Biochemist: The starting design is a 94-residue minibinder against a class II aldolase/adducin N-terminal domain-containing protein.

Target: MFSDIIKYCKELYFQGTNNSHSGNVSYCKGNKIYITRHGARMGDLSFKDFIVVNLEDEKKDQNASVEVNVHREIYIANPDVKTIIHAHPPHAIALSLSFDKIIPIDVEGNHYLPEIPIVAEVEKLPEYLCKYKIVLVKGHGSFAAGKDFEEVYLYTSVCESASKILILNNSVKSGGSGC

Starting binder: SKMARILRELREDLEMYEEVKRFYRRLYESGEISEAEFREAVAFAKGLHLKIAAEAAAELIEEGGLPAEARRRLRRLVEEHGFDFEEVLALARQ

Modelled complex:
Amino acid sequence: MFSDIIKYCKELYFQGTNNSHSGNVSYCKGNKIYITRHGARMGDLSFKDFIVVNLEDEKKDQNASVEVNVHREIYIANPDVKTIIHAHPPHAIALSLSFDKIIPIDVEGNHYLPEIPIVAEVEKLPEYLCKYKIVLVKGHGSFAAGKDFEEVYLYTSVCESASKILILNNSVKSGGSGC
Amino acid sequence: SKMARILRELREDLEMYEEVKRFYRRLYESGEISEAEFREAVAFAKGLHLKIAAEAAAELIEEGGLPAEARRRLRRLVEEHGFDFEEVLALARQ
Repeated sequence: MFSDIIKYCKELYFQGTNNSHSGNVSYCKGNKIYITRHGARMGDLSFKDFIVVNLEDEKKDQNASVEVNVHREIYIANPDVKTIIHAHPPHAIALSLSFDKIIPIDVEGNHYLPEIPIVAEVEKLPEYLCKYKIVLVKGHGSFAAGKDFEEVYLYTSVCESASKILILNNSVKSGGSGC
Repeated sequence: SKMARILRELREDLEMYEEVKRFYRRLYESGEISEAEFREAVAFAKGLHLKIAAEAAAELIEEGGLPAEARRRLRRLVEEHGFDFEEVLALARQ
């Protein structure tokens, strides 16, 4: 779990899916959530970048950041989810500004993510992540949730790749650059 | 029971501590980090999980005043992972 977080967050950073200070990742184990602190560098994470909060002790976490509370609510609503990636995939975000969902047209995107819902508010994430593996928040970013970090990394990477292909395909059709 | 739940959850938390130690030990053994970097990372993880163990101990004290069986199981659990049981209790009472 922890080693996969370090490895794949570095890969997301090099892919341009997160900049130096955007996004966060978390892991749920026992009654604890391990989540990257505000300002953590996703491409160069160490264990010192994690804070620990209680899953079910809201009174102690009343002053927790909005982002921490978003992760907690997803875990509470989805007991089988053990890890979450919040990323800023730029092509997926661009599509989220104009559509209600993303339907990948590439083979890999269609296979792994036949539908990627887009919600207007983070408060919808716990409900949608019961059914979907990754959800976009309009203009903000993606939330992928699953049982292990390799899985949620895969969904995040595929979501961005599928979104980029959709945009490029539309550009080829519209611009007449038909290579 | 609540005692069994608290101890089970603490065991899972201390398994995370063991995973972090294994990760940094592997990096040190491969030459990717120095001994000082390894010691610093493990010390940070130990400090964090000492606090977690103290919180679990405090919860056990609230549930039943830490009866002999709970005390014995808590001691065994924290000492298996290299924590000082008396230090855990001292922090739990703050």

How does it sit?

Structural biologist: All structures and outcomes here are computed predictions, untested by experiment. Binder helix 1 runs from the target's K29 and G30 to its N-terminus, around F2. Helix 2 covers target F47, K48 and V52 and reaches K32 and Y34. Each mutant is compared with the parent, the best design so far.

Biochemist: What does F23W do in helix 1?

Structural biologist: Predicted binding is greatly reduced. F23 rests against target F2, S3 and I6, while the mutant cannot be placed reliably. The larger indole may not fit there.

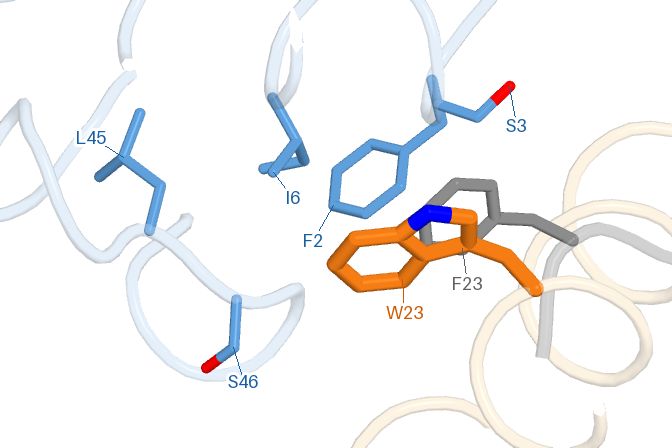
F23W near target F2, S3 and I6, with the old side chain gray, the new one orange and target residues blue. Only one of the repeated predictions is pictured each time, with dashes for its possible hydrogen bonds; the description keeps to bonds found in a majority of the models.

Biochemist: And E55L, in helix 2?

Structural biologist: It sharply reduces predicted binding. E55 forms a salt bridge with target K32, which leucine cannot make. No dependable binding mode remains, suggesting that the charge pair matters.

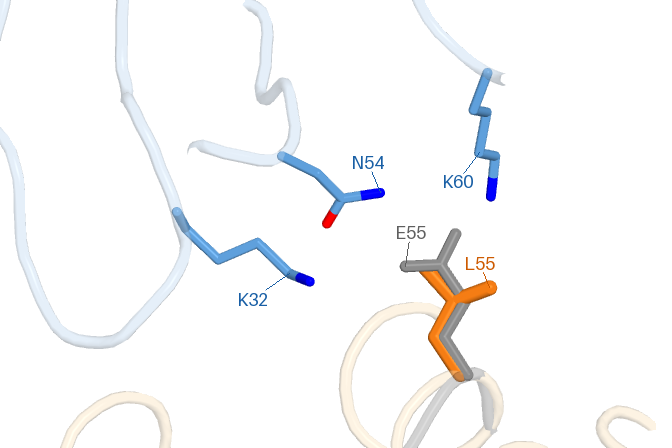
E55L laid onto the parent's pose, near target K32, N54 and K60.

Biochemist: What about E9L?

Structural biologist: Predicted binding is reduced, and the binder's placement becomes uncertain. E9, in helix 1, only grazes target loop residues G30 and N31, so its contacts hardly explain the loss.

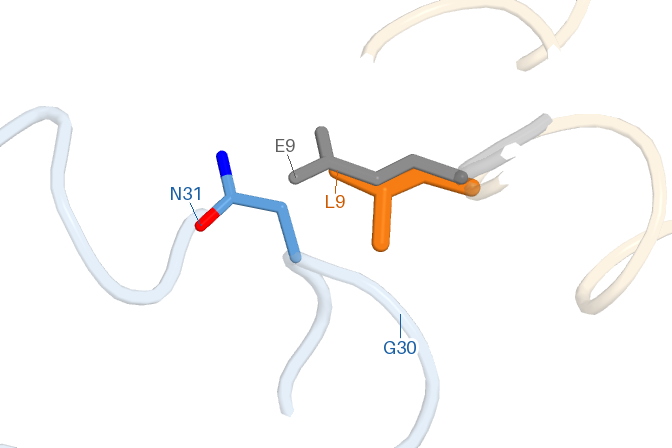
E9L overlaid on the parent's pose beside target G30 and N31.

Biochemist: How does E12M fare, one turn along?

Structural biologist: Predicted binding is essentially unchanged, and the parent keeps E12. Methionine lies against target K29 and G30 as glutamate does, but drops the hydrogen bond to the G30 backbone. That bond seems dispensable, or nonpolar contact compensates.

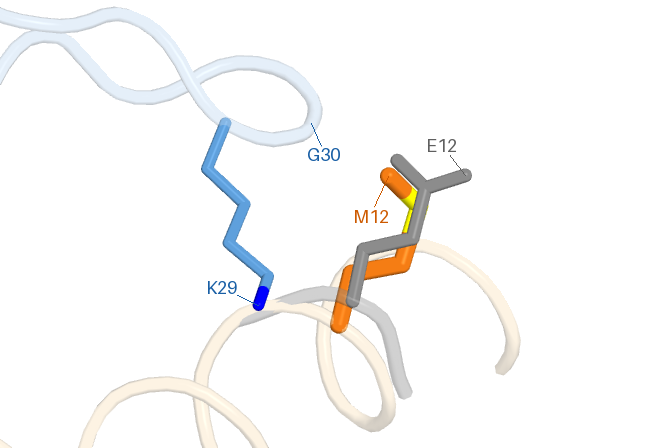
E12M beside target K29 and G30.

Biochemist: What happens with F44W in helix 2?

Structural biologist: It reduces predicted binding. F44 sits against target F47 and K48, whereas the mutant has no trustworthy placement. Tryptophan is still aromatic, so its size or shape is the likely problem.

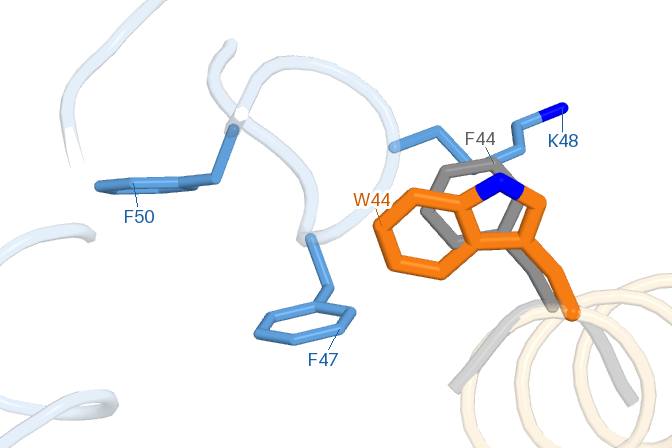
F44W on the parent's pose, with target F47, K48 and F50.

Biochemist: And something smaller there, F44N?

Structural biologist: Predicted binding is greatly reduced, again without a well-defined complex. A small amide probably cannot replace the ring's nonpolar contact with target F47 and K48. Phenylalanine is the best of the three.

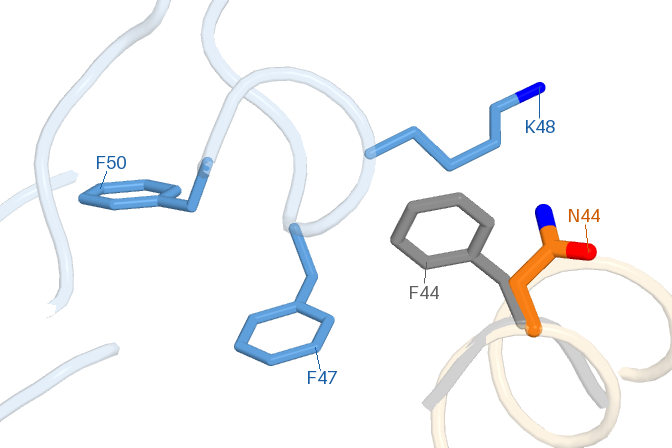
F44N on the parent's pose, with target F47, K48 and F50.

Biochemist: What about M16V in helix 1?

Structural biologist: Predicted binding is improved, and this mutant becomes the parent. Methionine touches target K29 and Y34; valine keeps both and adds Y27. A compact nonpolar side chain may settle more closely against those tyrosines.

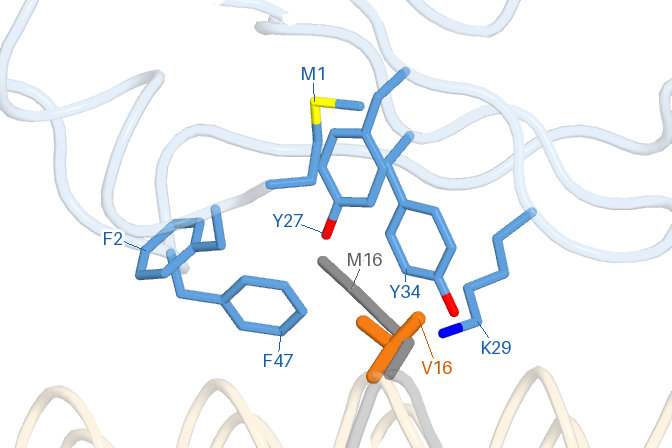
M16V among target Y27, K29 and Y34.

Biochemist: How does L48F do?

Structural biologist: It strongly reduces predicted binding. From helix 2, L48 contacts target F47 and V52, but phenylalanine leaves the docking unresolved. The patch is hydrophobic, yet perhaps too tight for a rigid ring.

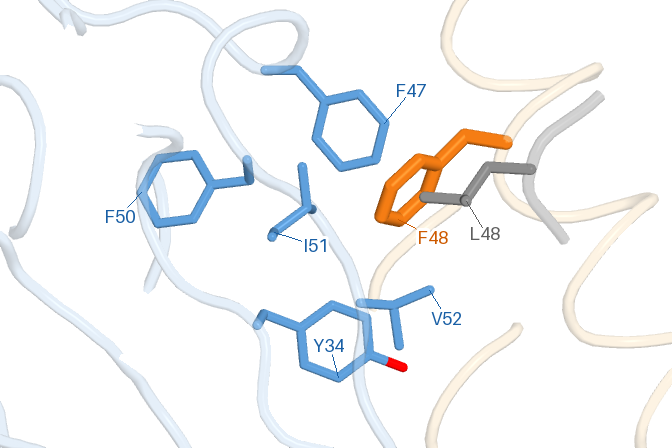
L48F near target Y34, F47 and V52.

Biochemist: And E19N, in helix 1?

Structural biologist: Predicted binding is much reduced, with no reliable arrangement of the chains. E19 hydrogen-bonds to the backbone of target M1 and F2 and leans on F2. Shorter, neutral asparagine may be unable to hold that N-terminus.

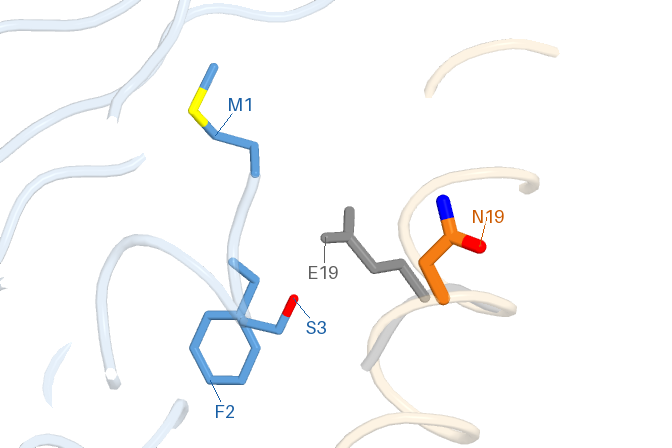
E19N laid onto the parent's pose near target M1, F2 and S3.

Biochemist: Back at position 16, what does V16I do?

Structural biologist: Predicted binding is greatly reduced, so valine stays. Isoleucine meets the same target residues, Y27, K29 and Y34, but binder E12 stops resting against target G30. The extra carbon might nudge the helix, though the contacts do not fully explain so large a loss.

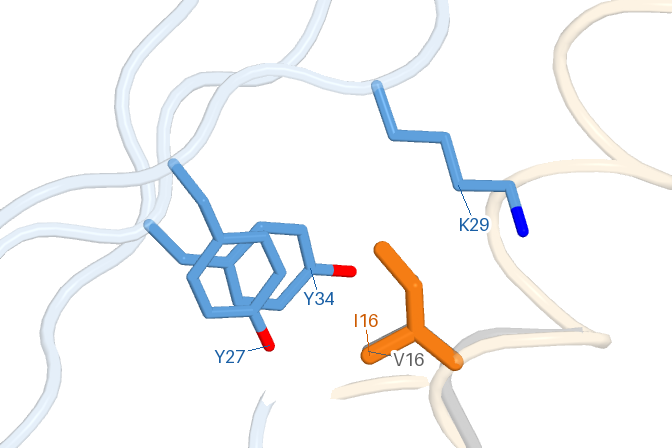
V16I beside target Y27, K29 and Y34.

Biochemist: What about F23Y?

Structural biologist: It improves predicted binding and is carried forward. The ring still meets target F2 and S3, though not I6 in this mutant, and binder D13 gains contact with target K32. Tyrosine keeps the single ring, unlike tryptophan, and its hydroxyl may suit the partly polar surroundings.

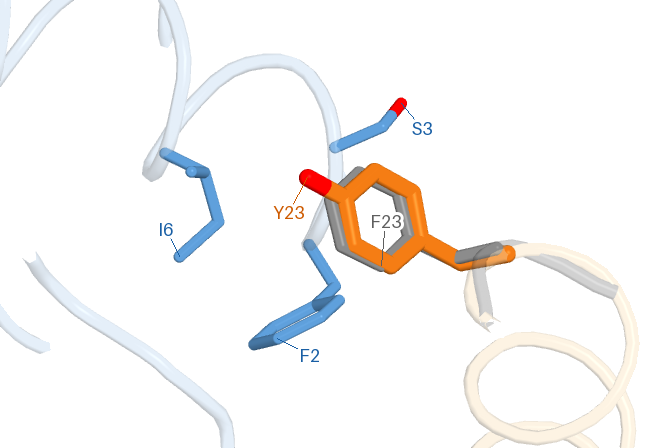
F23Y beside target F2, S3 and I6.

Biochemist: And A41H, in helix 2?

Structural biologist: Predicted binding is improved, so H41 joins the parent. Alanine has no consistent contact, while histidine just brushes target S46 and K48. It may extend the interface's edge, but such light contact is a thin explanation.

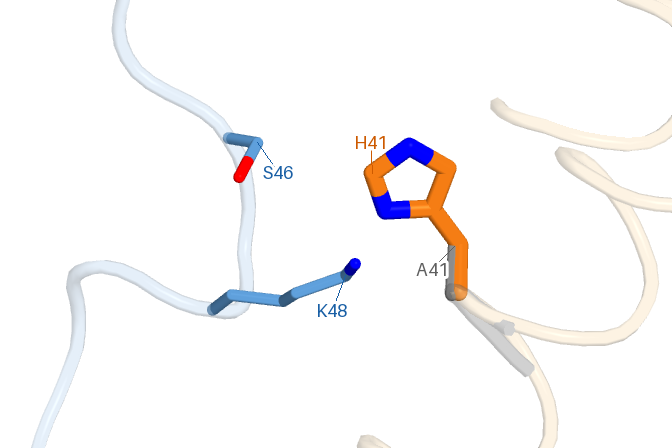
A41H near target S46 and K48.

Biochemist: What does D13N do in helix 1?

Structural biologist: This edit improves predicted binding and is kept. Like aspartate, asparagine touches target K32 and hydrogen-bonds to Y34, and it adds a hydrogen bond to target N31. Its amide can donate as well as accept, which may outweigh the loss of a salt bridge between binder E15 and target K29.

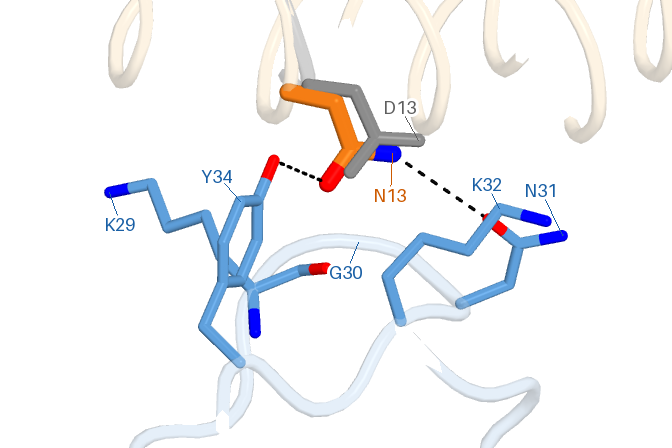
D13N among target N31, K32 and Y34.

Biochemist: And N13L at the same spot?

Structural biologist: Predicted binding is about unchanged, so N13 remains. Leucine gives up the hydrogen bonds and nestles against target K29, K32 and Y34, while binder E12 loses its packing against target G30. Nonpolar contact apparently makes up the difference.

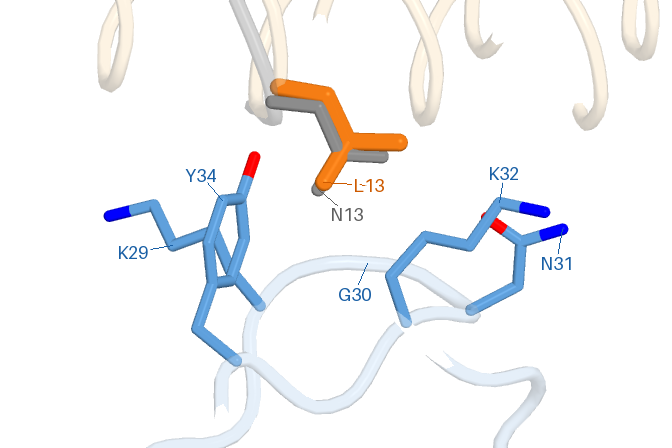
N13L among target K29, K32 and Y34.

Biochemist: How about E40F, in helix 2?

Structural biologist: Predicted binding is sharply reduced. E40 lies along target K48 and forms a salt bridge with it; the mutant finds no convincing bound position. As at binder position 55, removing a lysine's acidic partner seems costly.

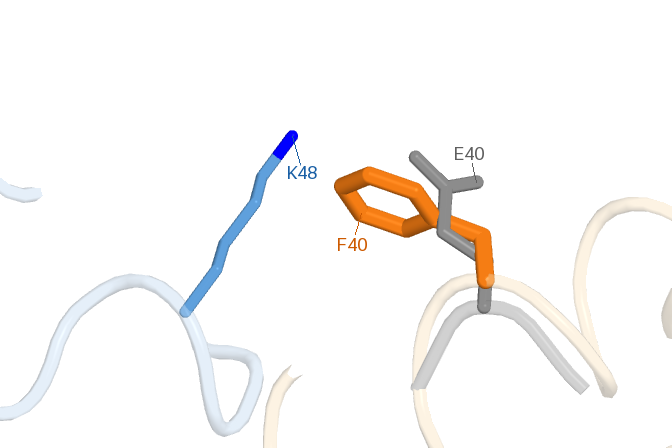
E40F beside target K48.

Biochemist: What happens with E9Y?

Structural biologist: It greatly reduces predicted binding and leaves the complex poorly defined. In this parent, E9 rests on target G30 and N31. Since leucine also does worse, that loop may prefer a flexible, charged neighbor.

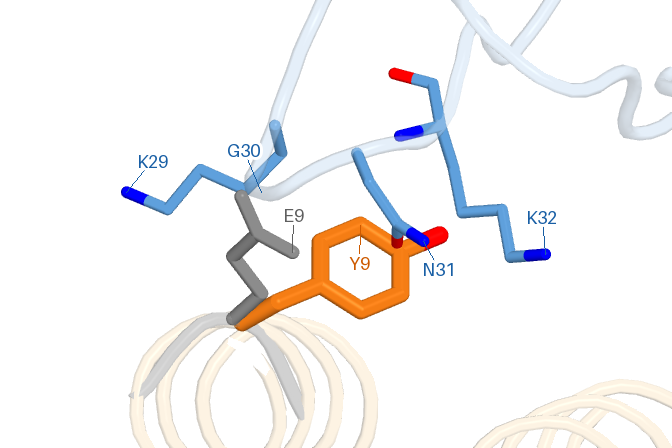
E9Y overlaid on the parent's pose near target G30 and N31.

Biochemist: And Y24I, in helix 1?

Structural biologist: Predicted binding is reduced. Y24 contacts target F2 and F47 and hydrogen-bonds to the F47 backbone. Isoleucine makes no lasting contact, presumably because it lacks both the reach and the hydroxyl.

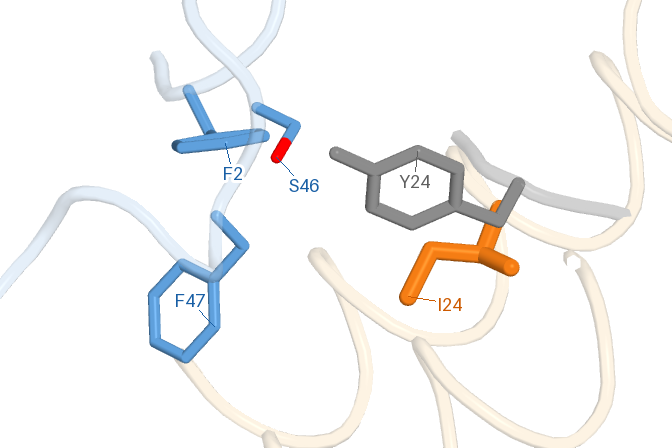
Y24I near target F2, S46 and F47.

Biochemist: What does I52W do in helix 2?

Structural biologist: It reduces predicted binding. Tryptophan touches target K32 and V52 just as isoleucine does, and binder E15 regains its salt bridge with target K29, so the contacts do not account for the decline.

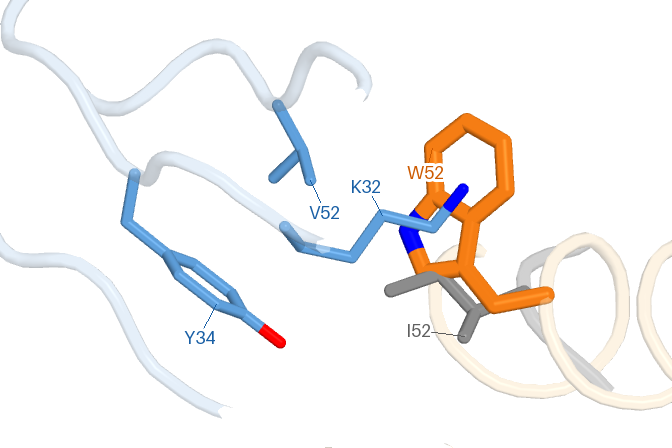
I52W near target K32, Y34 and V52.

Biochemist: Which design is best overall?

Structural biologist: The one carrying D13N/M16V/F23Y/A41H. Its predicted binding is greatly improved over the start, and its interface is modelled with confidence, with Y23 touching target I6 and H41 resting on target K48.

Its sequence: SKMARILRELRENLEVYEEVKRYYRRLYESGEISEAEFREHVAFAKGLHLKIAAEAAAELIEEGGLPAEARRRLRRLVEEHGFDFEEVLALARQ

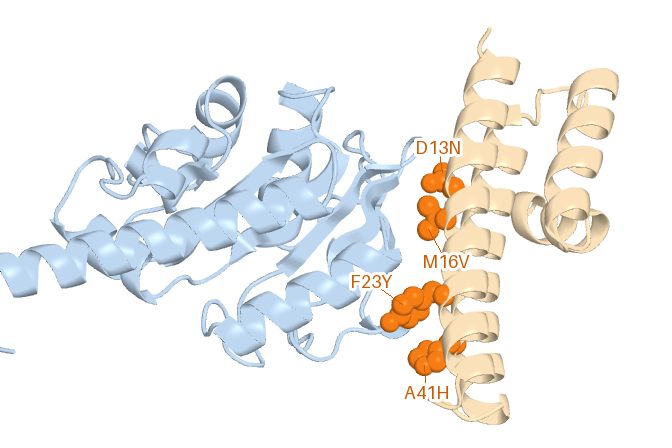
The final complex, with the target pale blue, the binder pale orange and the side chains of D13N/M16V/F23Y/A41H as orange spheres.

Biochemist: So what does this target want from a binder?

Structural biologist: The predictions favor a closely fitted nonpolar center, with binder V20, F44, A45, L48 and I52 covering the surface formed by target F2, F47 and V52. They favor compact valine at 16, against target Y27 and Y34, and tyrosines at 23 and 24, beside target F2.

Around that center, they favor polar partners: binder E40 and E55 for target K48 and K32, E19 for the target's N-terminal backbone, E9 by its G30 loop, and histidine at 41 on the edge. Binder N13 and H49 hydrogen-bond to target Y34, although leucine serves about as well at 13, as does methionine at 12.

They argue against extra bulk at binder positions 16, 44, 48 and 52, tryptophan at 23, shorter side chains at 19, 24 and 44, and hydrophobic replacements for the glutamates at 9, 40 and 55.